User: The target is the Phage-Barnase-EndoU-ColicinE5/D-RelE like nuclease 3 domain-containing protein from Bacteria candidate phyla.

Target sequence: MVLTMDVQIDIKEVTIEFNEEKNLLLKETRKISFDEIIEAIDKNQILDDIEHRDKKRYLQQKILVVRVKNYVYAILYVRDKKRGVIFLKTIYPSRVLTKKYIK

Starting antibody Fv, with VH and VL each numbered sequentially: VH: QVQLVQSGAEVKKPGASVKVSCKASGYTFTNHNMNWMRQAPGQGLEWMGWINPFVGKTKYADKFQGRVTFTLDTSISTAYMELSRLRSDDTAVYYCARADEEYGWVPAYWGQGTLVTVSS VL: DVVMTQSPLSLPVTLGQPASISCRSSQSVVSQIGKDRLHWYLQKPGQSPQLLIYKASNRASGVPDRFSGSGSGTDFTLKISRVEAEDVGVYYCMQDRWNPYTFGQGTKLEIK

Predicted complex (target, then binder):
Amino acid sequence: MVLTMDVQIDIKEVTIEFNEEKNLLLKETRKISFDEIIEAIDKNQILDDIEHRDKKRYLQQKILVVRVKNYVYAILYVRDKKRGVIFLKTIYPSRVLTKKYIK
Amino acid sequence: QVQLVQSGAEVKKPGASVKVSCKASGYTFTNHNMNWMRQAPGQGLEWMGWINPFVGKTKYADKFQGRVTFTLDTSISTAYMELSRLRSDDTAVYYCARADEEYGWVPAYWGQGTLVTVSS
Amino acid sequence: DVVMTQSPLSLPVTLGQPASISCRSSQSVVSQIGKDRLHWYLQKPGQSPQLLIYKASNRASGVPDRFSGSGSGTDFTLKISRVEAEDVGVYYCMQDRWNPYTFGQGTKLEIK
């Protein structure tokens, strides 16, 4: 299955930011880092860019779907258009998305 | 043992098109971007672009935009590069190269090259 | 486009002696995560390019430890501590931080 990426992010034109303390926690607890995600994004490993399912609780938040090492991750992010910044909030591994995109 | 095997040499006239194939083995074809480069005789290397086989997304160097098309046949793990409206300065060896995640997605495994000669 | 400038363009070396190749980029090739997106390839006569060094200083699998890379930002160096006969060929630096990806003009290493 070939999916067309519908991403509004111009990776060359935006700065990506994240909380370093959260990054260290992710490395320790989920074996994945924002560094790895950013490298994958830079090399066009984004599979999808979707709206957050719970819009009432997660206003203005979106999800990048990214492949790393044969697994699929969902990255919660917000866009700060004023600063030209994409802020990565967290990463979660997704068994459902992995089954959907990795076959 | 990653292997990329390209189609054979071609001789073309100006104005024609050429389609070079790159058959991949030894890995999951859809998990890695395929890059295309070329090298004119006695010259250095030039990047033409990449294709992501999973989503079908392409990036073309601006120099080739409008003349180059990357396509896939995932059923046989094969990537294609088609260059149209050929000119004599398109004479070159064309390479496919797979990006490798362990090296930070740099093009790491190269095909053997395909010589395309454009002459009248 | 980012211009990659190699020097020297021709490098005759006596077997067993060290060799050094410089690569300068017209702008920084540092990624948003602080990694130098500068890579070195060797193209032996009649062969496809092979990756030697990725991200400035990391050797690819199977590359002998006599090869080393250093530098950051815009200035990079490839060193061979003791040149062997199989090291003959053309060395290219390449950046993939910016589109289009660009290569240096090449350094032809020969045994004198």

All structures and binding outcomes here come from computation, not from measurement.

What does VL Q32S do?

Advisor: It is predicted to diminish binding. In CDR-L1, VL Q32 hydrogen-bonds to the backbone of target V14 and I16. Serine is probably too short to span that gap, although the variant has no reliable pose to confirm this. The starting design remains the template.

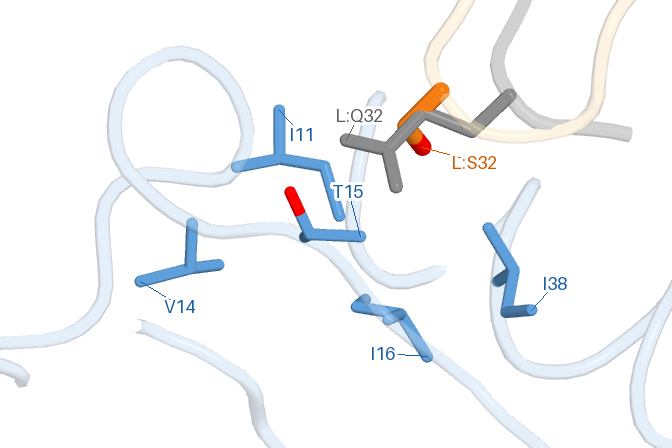
VL Q32S near target V14, T15 and I16, with the old side chain gray, the new one orange and target residues blue. Dashes in these pictures mark polar contacts in a single prediction; the text goes by what most predictions agree on, which may be fewer bonds.

User: What about VH W105L, in CDR-H3?

Advisor: The calculation disfavors it. VH W105 rests against target K43 and Q45, whereas with leucine the complex cannot be modelled with confidence. A broad ring may cover those long side chains better than a small, branched group. Tryptophan stays.

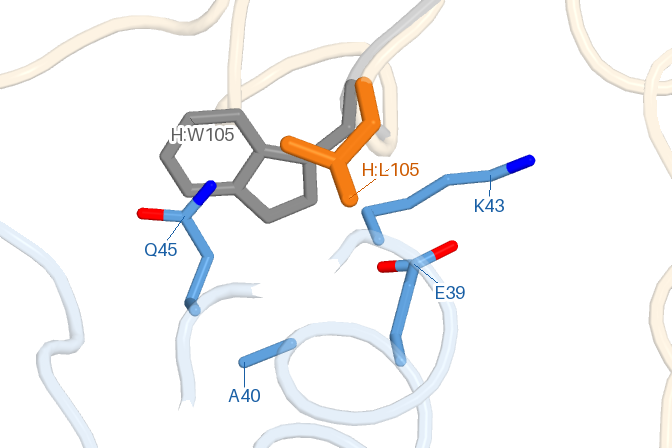
VH W105L laid onto the template's pose, beside target E39, A40, K43 and Q45.

User: How does VH E101W fare in the same loop?

Advisor: This variant is inferior by the score and is set aside. VH E101 lies against target V68 and K69 and hydrogen-bonds to the K69 backbone. The variant's placement is uncertain, so poor accommodation of the bulky ring is only a possible explanation.

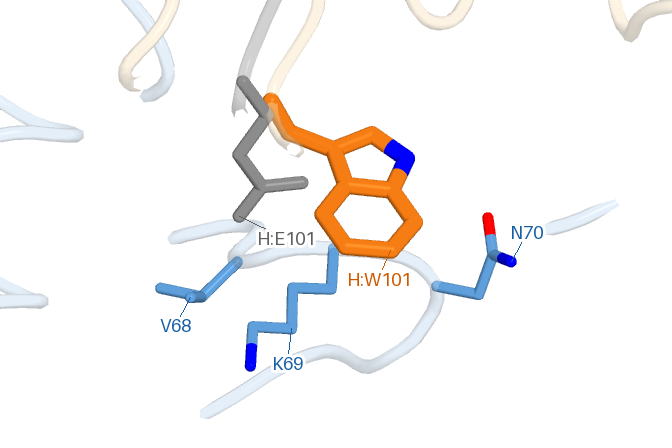
VH E101W with target V68, K69 and N70.

User: And VH W105Y?

Advisor: It is predicted to boost binding greatly. Tyrosine keeps the packing against target K43 and Q45 and extends it to E39 and A40 on the target helix. Elsewhere, VH E102 gains a salt bridge to target K69, and VL I33 reaches target E39. Hydrogen bonds from VH N33, VH E101 and VL Y101 are lost. The slimmer aromatic ring seems to fit the helix well enough to outweigh those losses. This variant becomes the template.

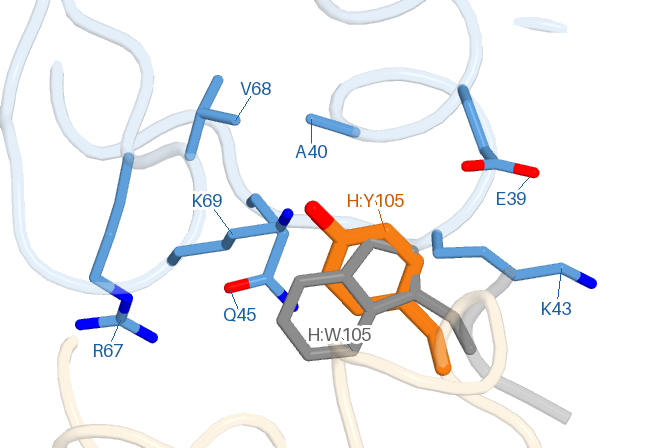
VH W105Y among target E39, A40, K43, Q45 and K69.

User: What happens with VH A99E?

Advisor: The calculation favors it. Alanine at this CDR-H3 position has no steady target contact, and glutamate only grazes target K43 and Q45. Around it, hydrogen bonds form from the VH T30 backbone to target R67, from VH N33 to the target N44 backbone, and from VL Y101 to target K43, while the VL D96 backbone loses its bond to that lysine. The benefit may be indirect, or may reflect negative charge near the lysine. VH A99E joins the template.

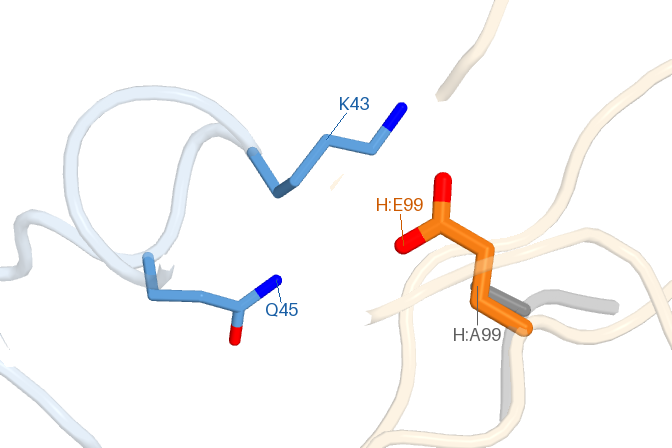
VH A99E beside target K43 and Q45.

User: With that glutamate present, what does VH Y105W do?

Advisor: Restoring tryptophan is far inferior by the score. It packs against target K43 and Q45, and its backbone bonds to K43, but contact with target E39 and A40 disappears. VH E99 gains a salt bridge to target K43, while VH E102 loses its bridge to target K69. This suggests that tyrosine's fit against the helix still matters, and the template keeps it.

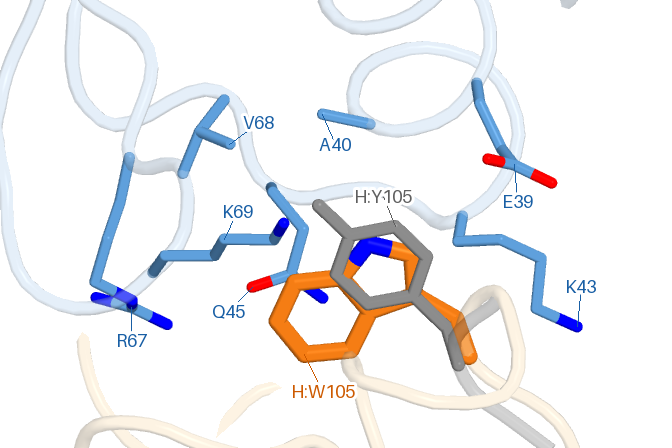
VH Y105W with target E39, A40, K43, Q45 and K69.

User: And VH Y105N?

Advisor: It is strongly disfavored by the calculation. Like tryptophan, asparagine contacts target K43 and Q45 but misses E39 and A40, and a salt bridge from VH E99 to target K43 again fails to compensate. A larger and a smaller residue lose the same packing, which points to a need for tyrosine's particular shape.

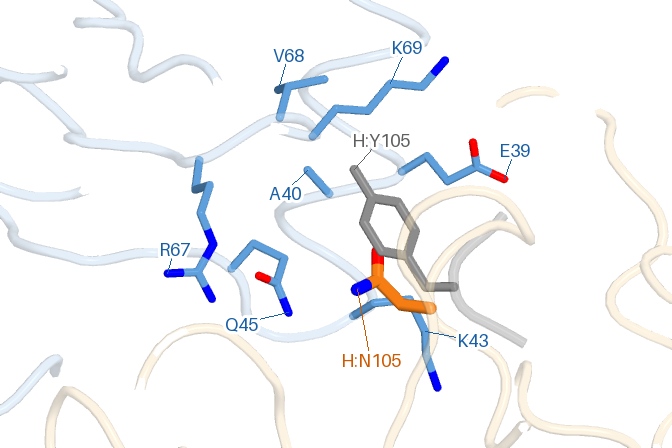
VH Y105N facing target E39, A40, K43 and Q45.

User: What does reversing a charge with VL R97E do?

Advisor: Predicted binding is about the same. VL R97, in CDR-L3, bonds to target K12 through its backbone, while glutamate only brushes that lysine. Nearby contacts are both gained and lost. No salt bridge forms with target K12, which may be why the opposite charge brings no benefit. Arginine is retained.

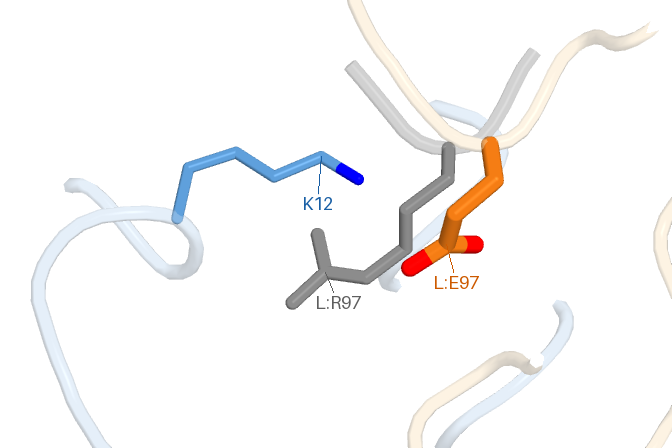
VL R97E next to target K12.

User: How about VH N31Y, in CDR-H1?

Advisor: The calculation has no real preference. The backbone of VH 31 hydrogen-bonds to target R67 with either residue. Tyrosine adds packing against target I102 and a bond to the target K103 backbone, but VH N33 loses its bond to target N44. Contacts with the possibly mobile end of the target chain may be worth little. The template is unchanged.

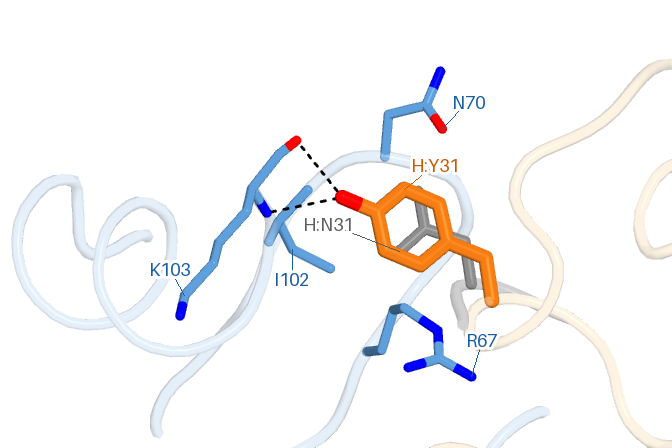
VH N31Y near target R67, I102 and K103.

User: What comes of VH N52Y, in CDR-H2?

Advisor: It is level with the template by the score and is not adopted. Asparagine bonds to the target N44 backbone. Tyrosine instead lies against target N44, Q45 and L47 and bonds to Q45. VH E99 gains a salt bridge to target K43, but VH T30 and VH N33 lose hydrogen bonds, so the changes appear to cancel.

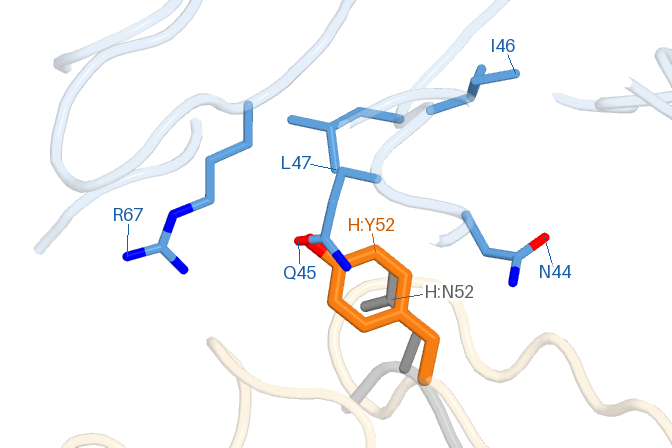
VH N52Y alongside target N44, Q45, L47 and R67.

User: And VL I33F?

Advisor: Binding is predicted to diminish. In CDR-L1, VL I33 sits against D35, I38 and E39 of the target helix. Phenylalanine keeps target I38 and reaches I16, but gives up D35 and E39. The compact, branched side chain probably follows the helix surface better than a flat ring, and it stays.

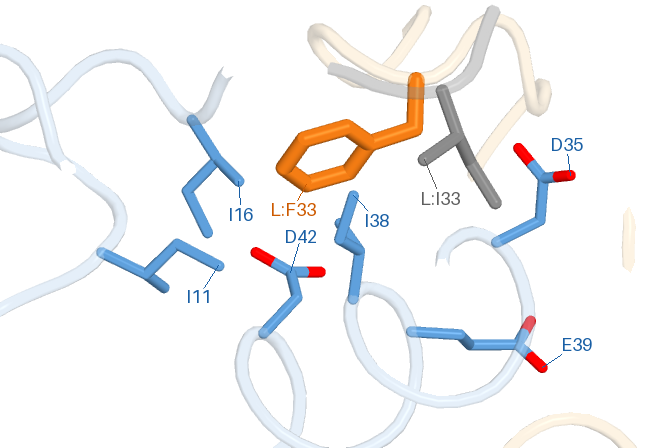
VL I33F with target I16, D35, I38 and E39.

User: What is the effect of VH F54N?

Advisor: This replacement is superior by the score. Phenylalanine, in CDR-H2, packs against target M1, L47 and Y101. Asparagine keeps the L47 contact and hydrogen-bonds to target R67 and the target Y101 backbone. An amide can both donate and accept hydrogen bonds, so it plausibly satisfies polar groups that a phenyl ring cannot. Elsewhere, VH T28 meets target K103, and the VL D96 backbone regains its bond to target K43 as VH N33 loses its bond to that residue's backbone. VH F54N is carried forward.

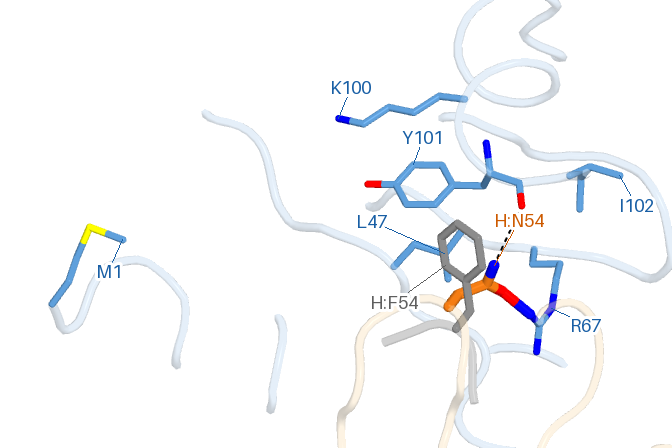
VH F54N among target M1, L47, R67 and Y101.

User: On this template, what does VL R97Q do?

Advisor: It leaves predicted binding essentially unchanged. Glutamine preserves the hydrogen bond to target K12, which uses the binder's backbone. Together with the glutamate variant, this suggests that the side chain at VL 97 contributes little. The template keeps arginine.

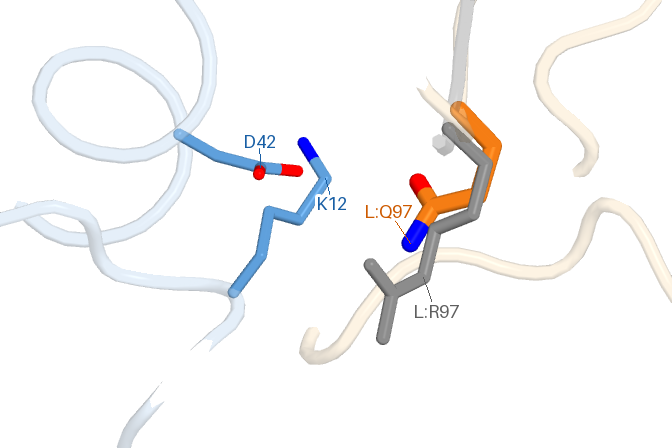
VL R97Q beside target K12 and D42.

User: How does VH N31Y behave now that VH N54 is present?

Advisor: Again it is neither favored nor disfavored. Tyrosine keeps the backbone bond to target R67 and packs against target R67 and I102. Among other shifts, VH T28 loses its packing with target K103, as does VH E102 with target K69. The ring seems merely to redistribute contacts, and it is not kept.

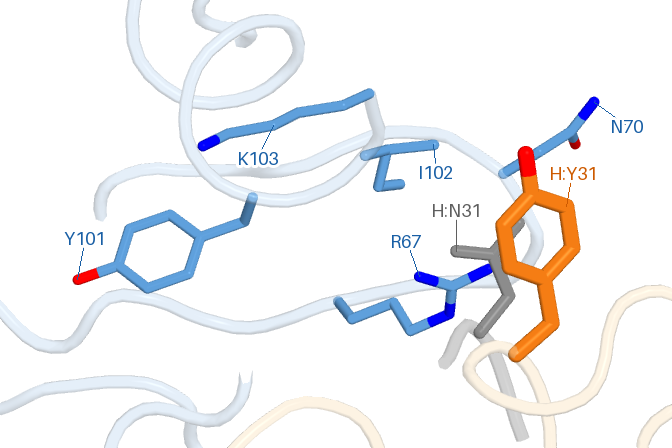
VH N31Y with target R67, Y101, I102 and K103.

User: What about VH Y105L?

Advisor: It is predicted to diminish binding sharply. Tyrosine spans target E39, A40, K43 and Q45, while the leucine variant yields no dependable pose from which to read contacts. Hydrophobic character alone appears insufficient here, so tyrosine remains.

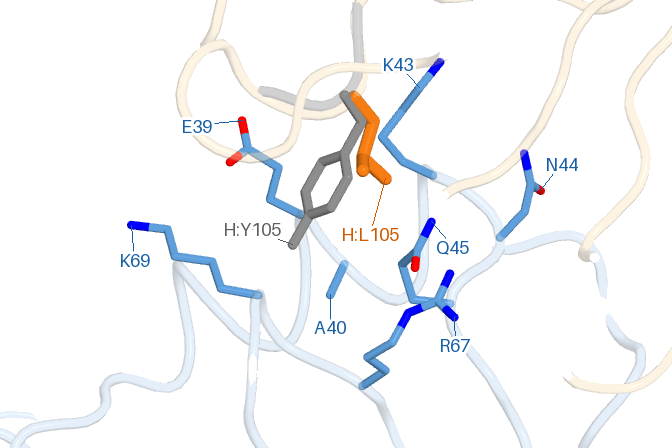
VH Y105L laid onto the template's pose, near target E39, A40, K43 and Q45.

User: And VH E101T?

Advisor: By the score, it makes little difference. In this template VH E101 has only a glancing contact with target K69, whose salt bridge comes from VH E102. Threonine packs against that lysine, and VL Q32 picks up target I38. The charge at VH 101 therefore looks dispensable, though tryptophan in the starting design suggests a limit on bulk. Glutamate stays.

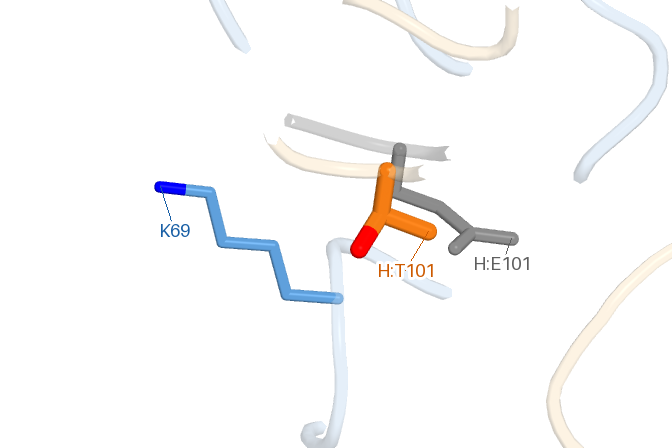
VH E101T next to target K69.

User: What does VH N52Q do?

Advisor: The calculation rates it about equal, so the template stands. The longer amide keeps the bond to the target N44 backbone and also reaches that of target I46. However, VH V55 loses contact with target L47 and VL R97 loses its bond to target K12, which may offset the gain.

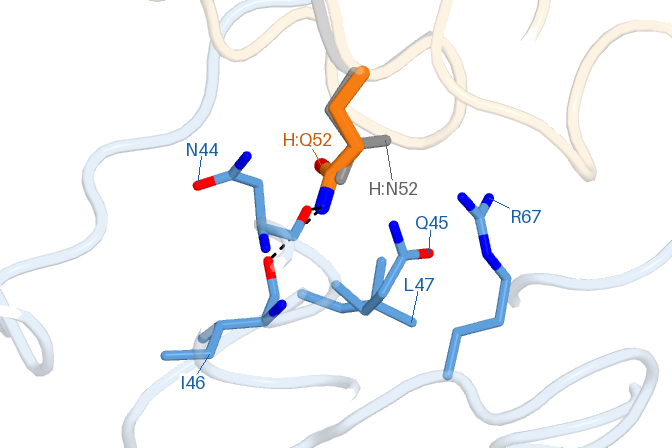
VH N52Q alongside target N44, I46 and L47.

User: Which variant ranks highest overall?

Advisor: The one combining VH W105Y, VH A99E and VH F54N, with VL unchanged. It is far superior to the start by the score, and its interface is modelled with confidence.

Its sequence: VH: QVQLVQSGAEVKKPGASVKVSCKASGYTFTNHNMNWMRQAPGQGLEWMGWINPNVGKTKYADKFQGRVTFTLDTSISTAYMELSRLRSDDTAVYYCAREDEEYGYVPAYWGQGTLVTVSS VL: DVVMTQSPLSLPVTLGQPASISCRSSQSVVSQIGKDRLHWYLQKPGQSPQLLIYKASNRASGVPDRFSGSGSGTDFTLKISRVEAEDVGVYYCMQDRWNPYTFGQGTKLEIK

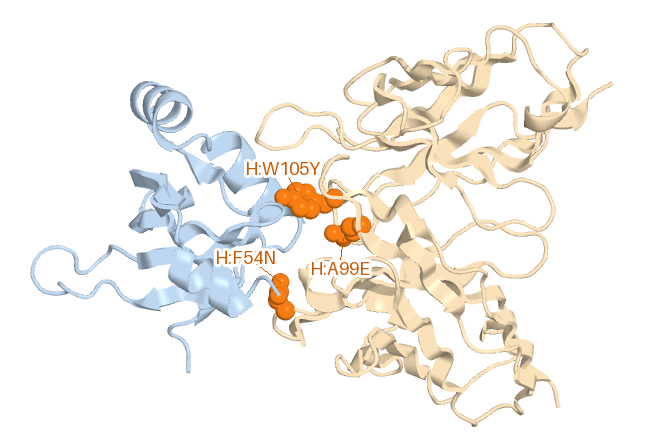
The whole final complex, with the target pale blue, the binder pale orange and the side chains that differ from the start as orange spheres.

User: What does this target want from a binder?

Advisor: Above all, the predictions favor tyrosine at VH 105, covering target E39, A40, K43 and Q45. They also favor glutamate at VH 99 near target K43, and a small amide at VH 54 that bonds to target R67 and the target Y101 backbone. In CDR-L1 they prefer glutamine at VL 32, long enough to reach the target backbone, and isoleucine at VL 33 against the helix.

The modelled interface also pairs charges: VL R37 and VL K55 with target E39, VL D96 with target K43, and VH E102 with target K69. No variant replaces these binder residues, so their individual worth is unknown.

The replacements tried at VH 31, VH 52 and VL 97, and threonine at VH 101, are tolerated without predicted gain, even when they add contacts. The predictions argue against tryptophan, asparagine or leucine at VH 105, serine at VL 32, and bulky rings such as phenylalanine at VL 33 or tryptophan at VH 101.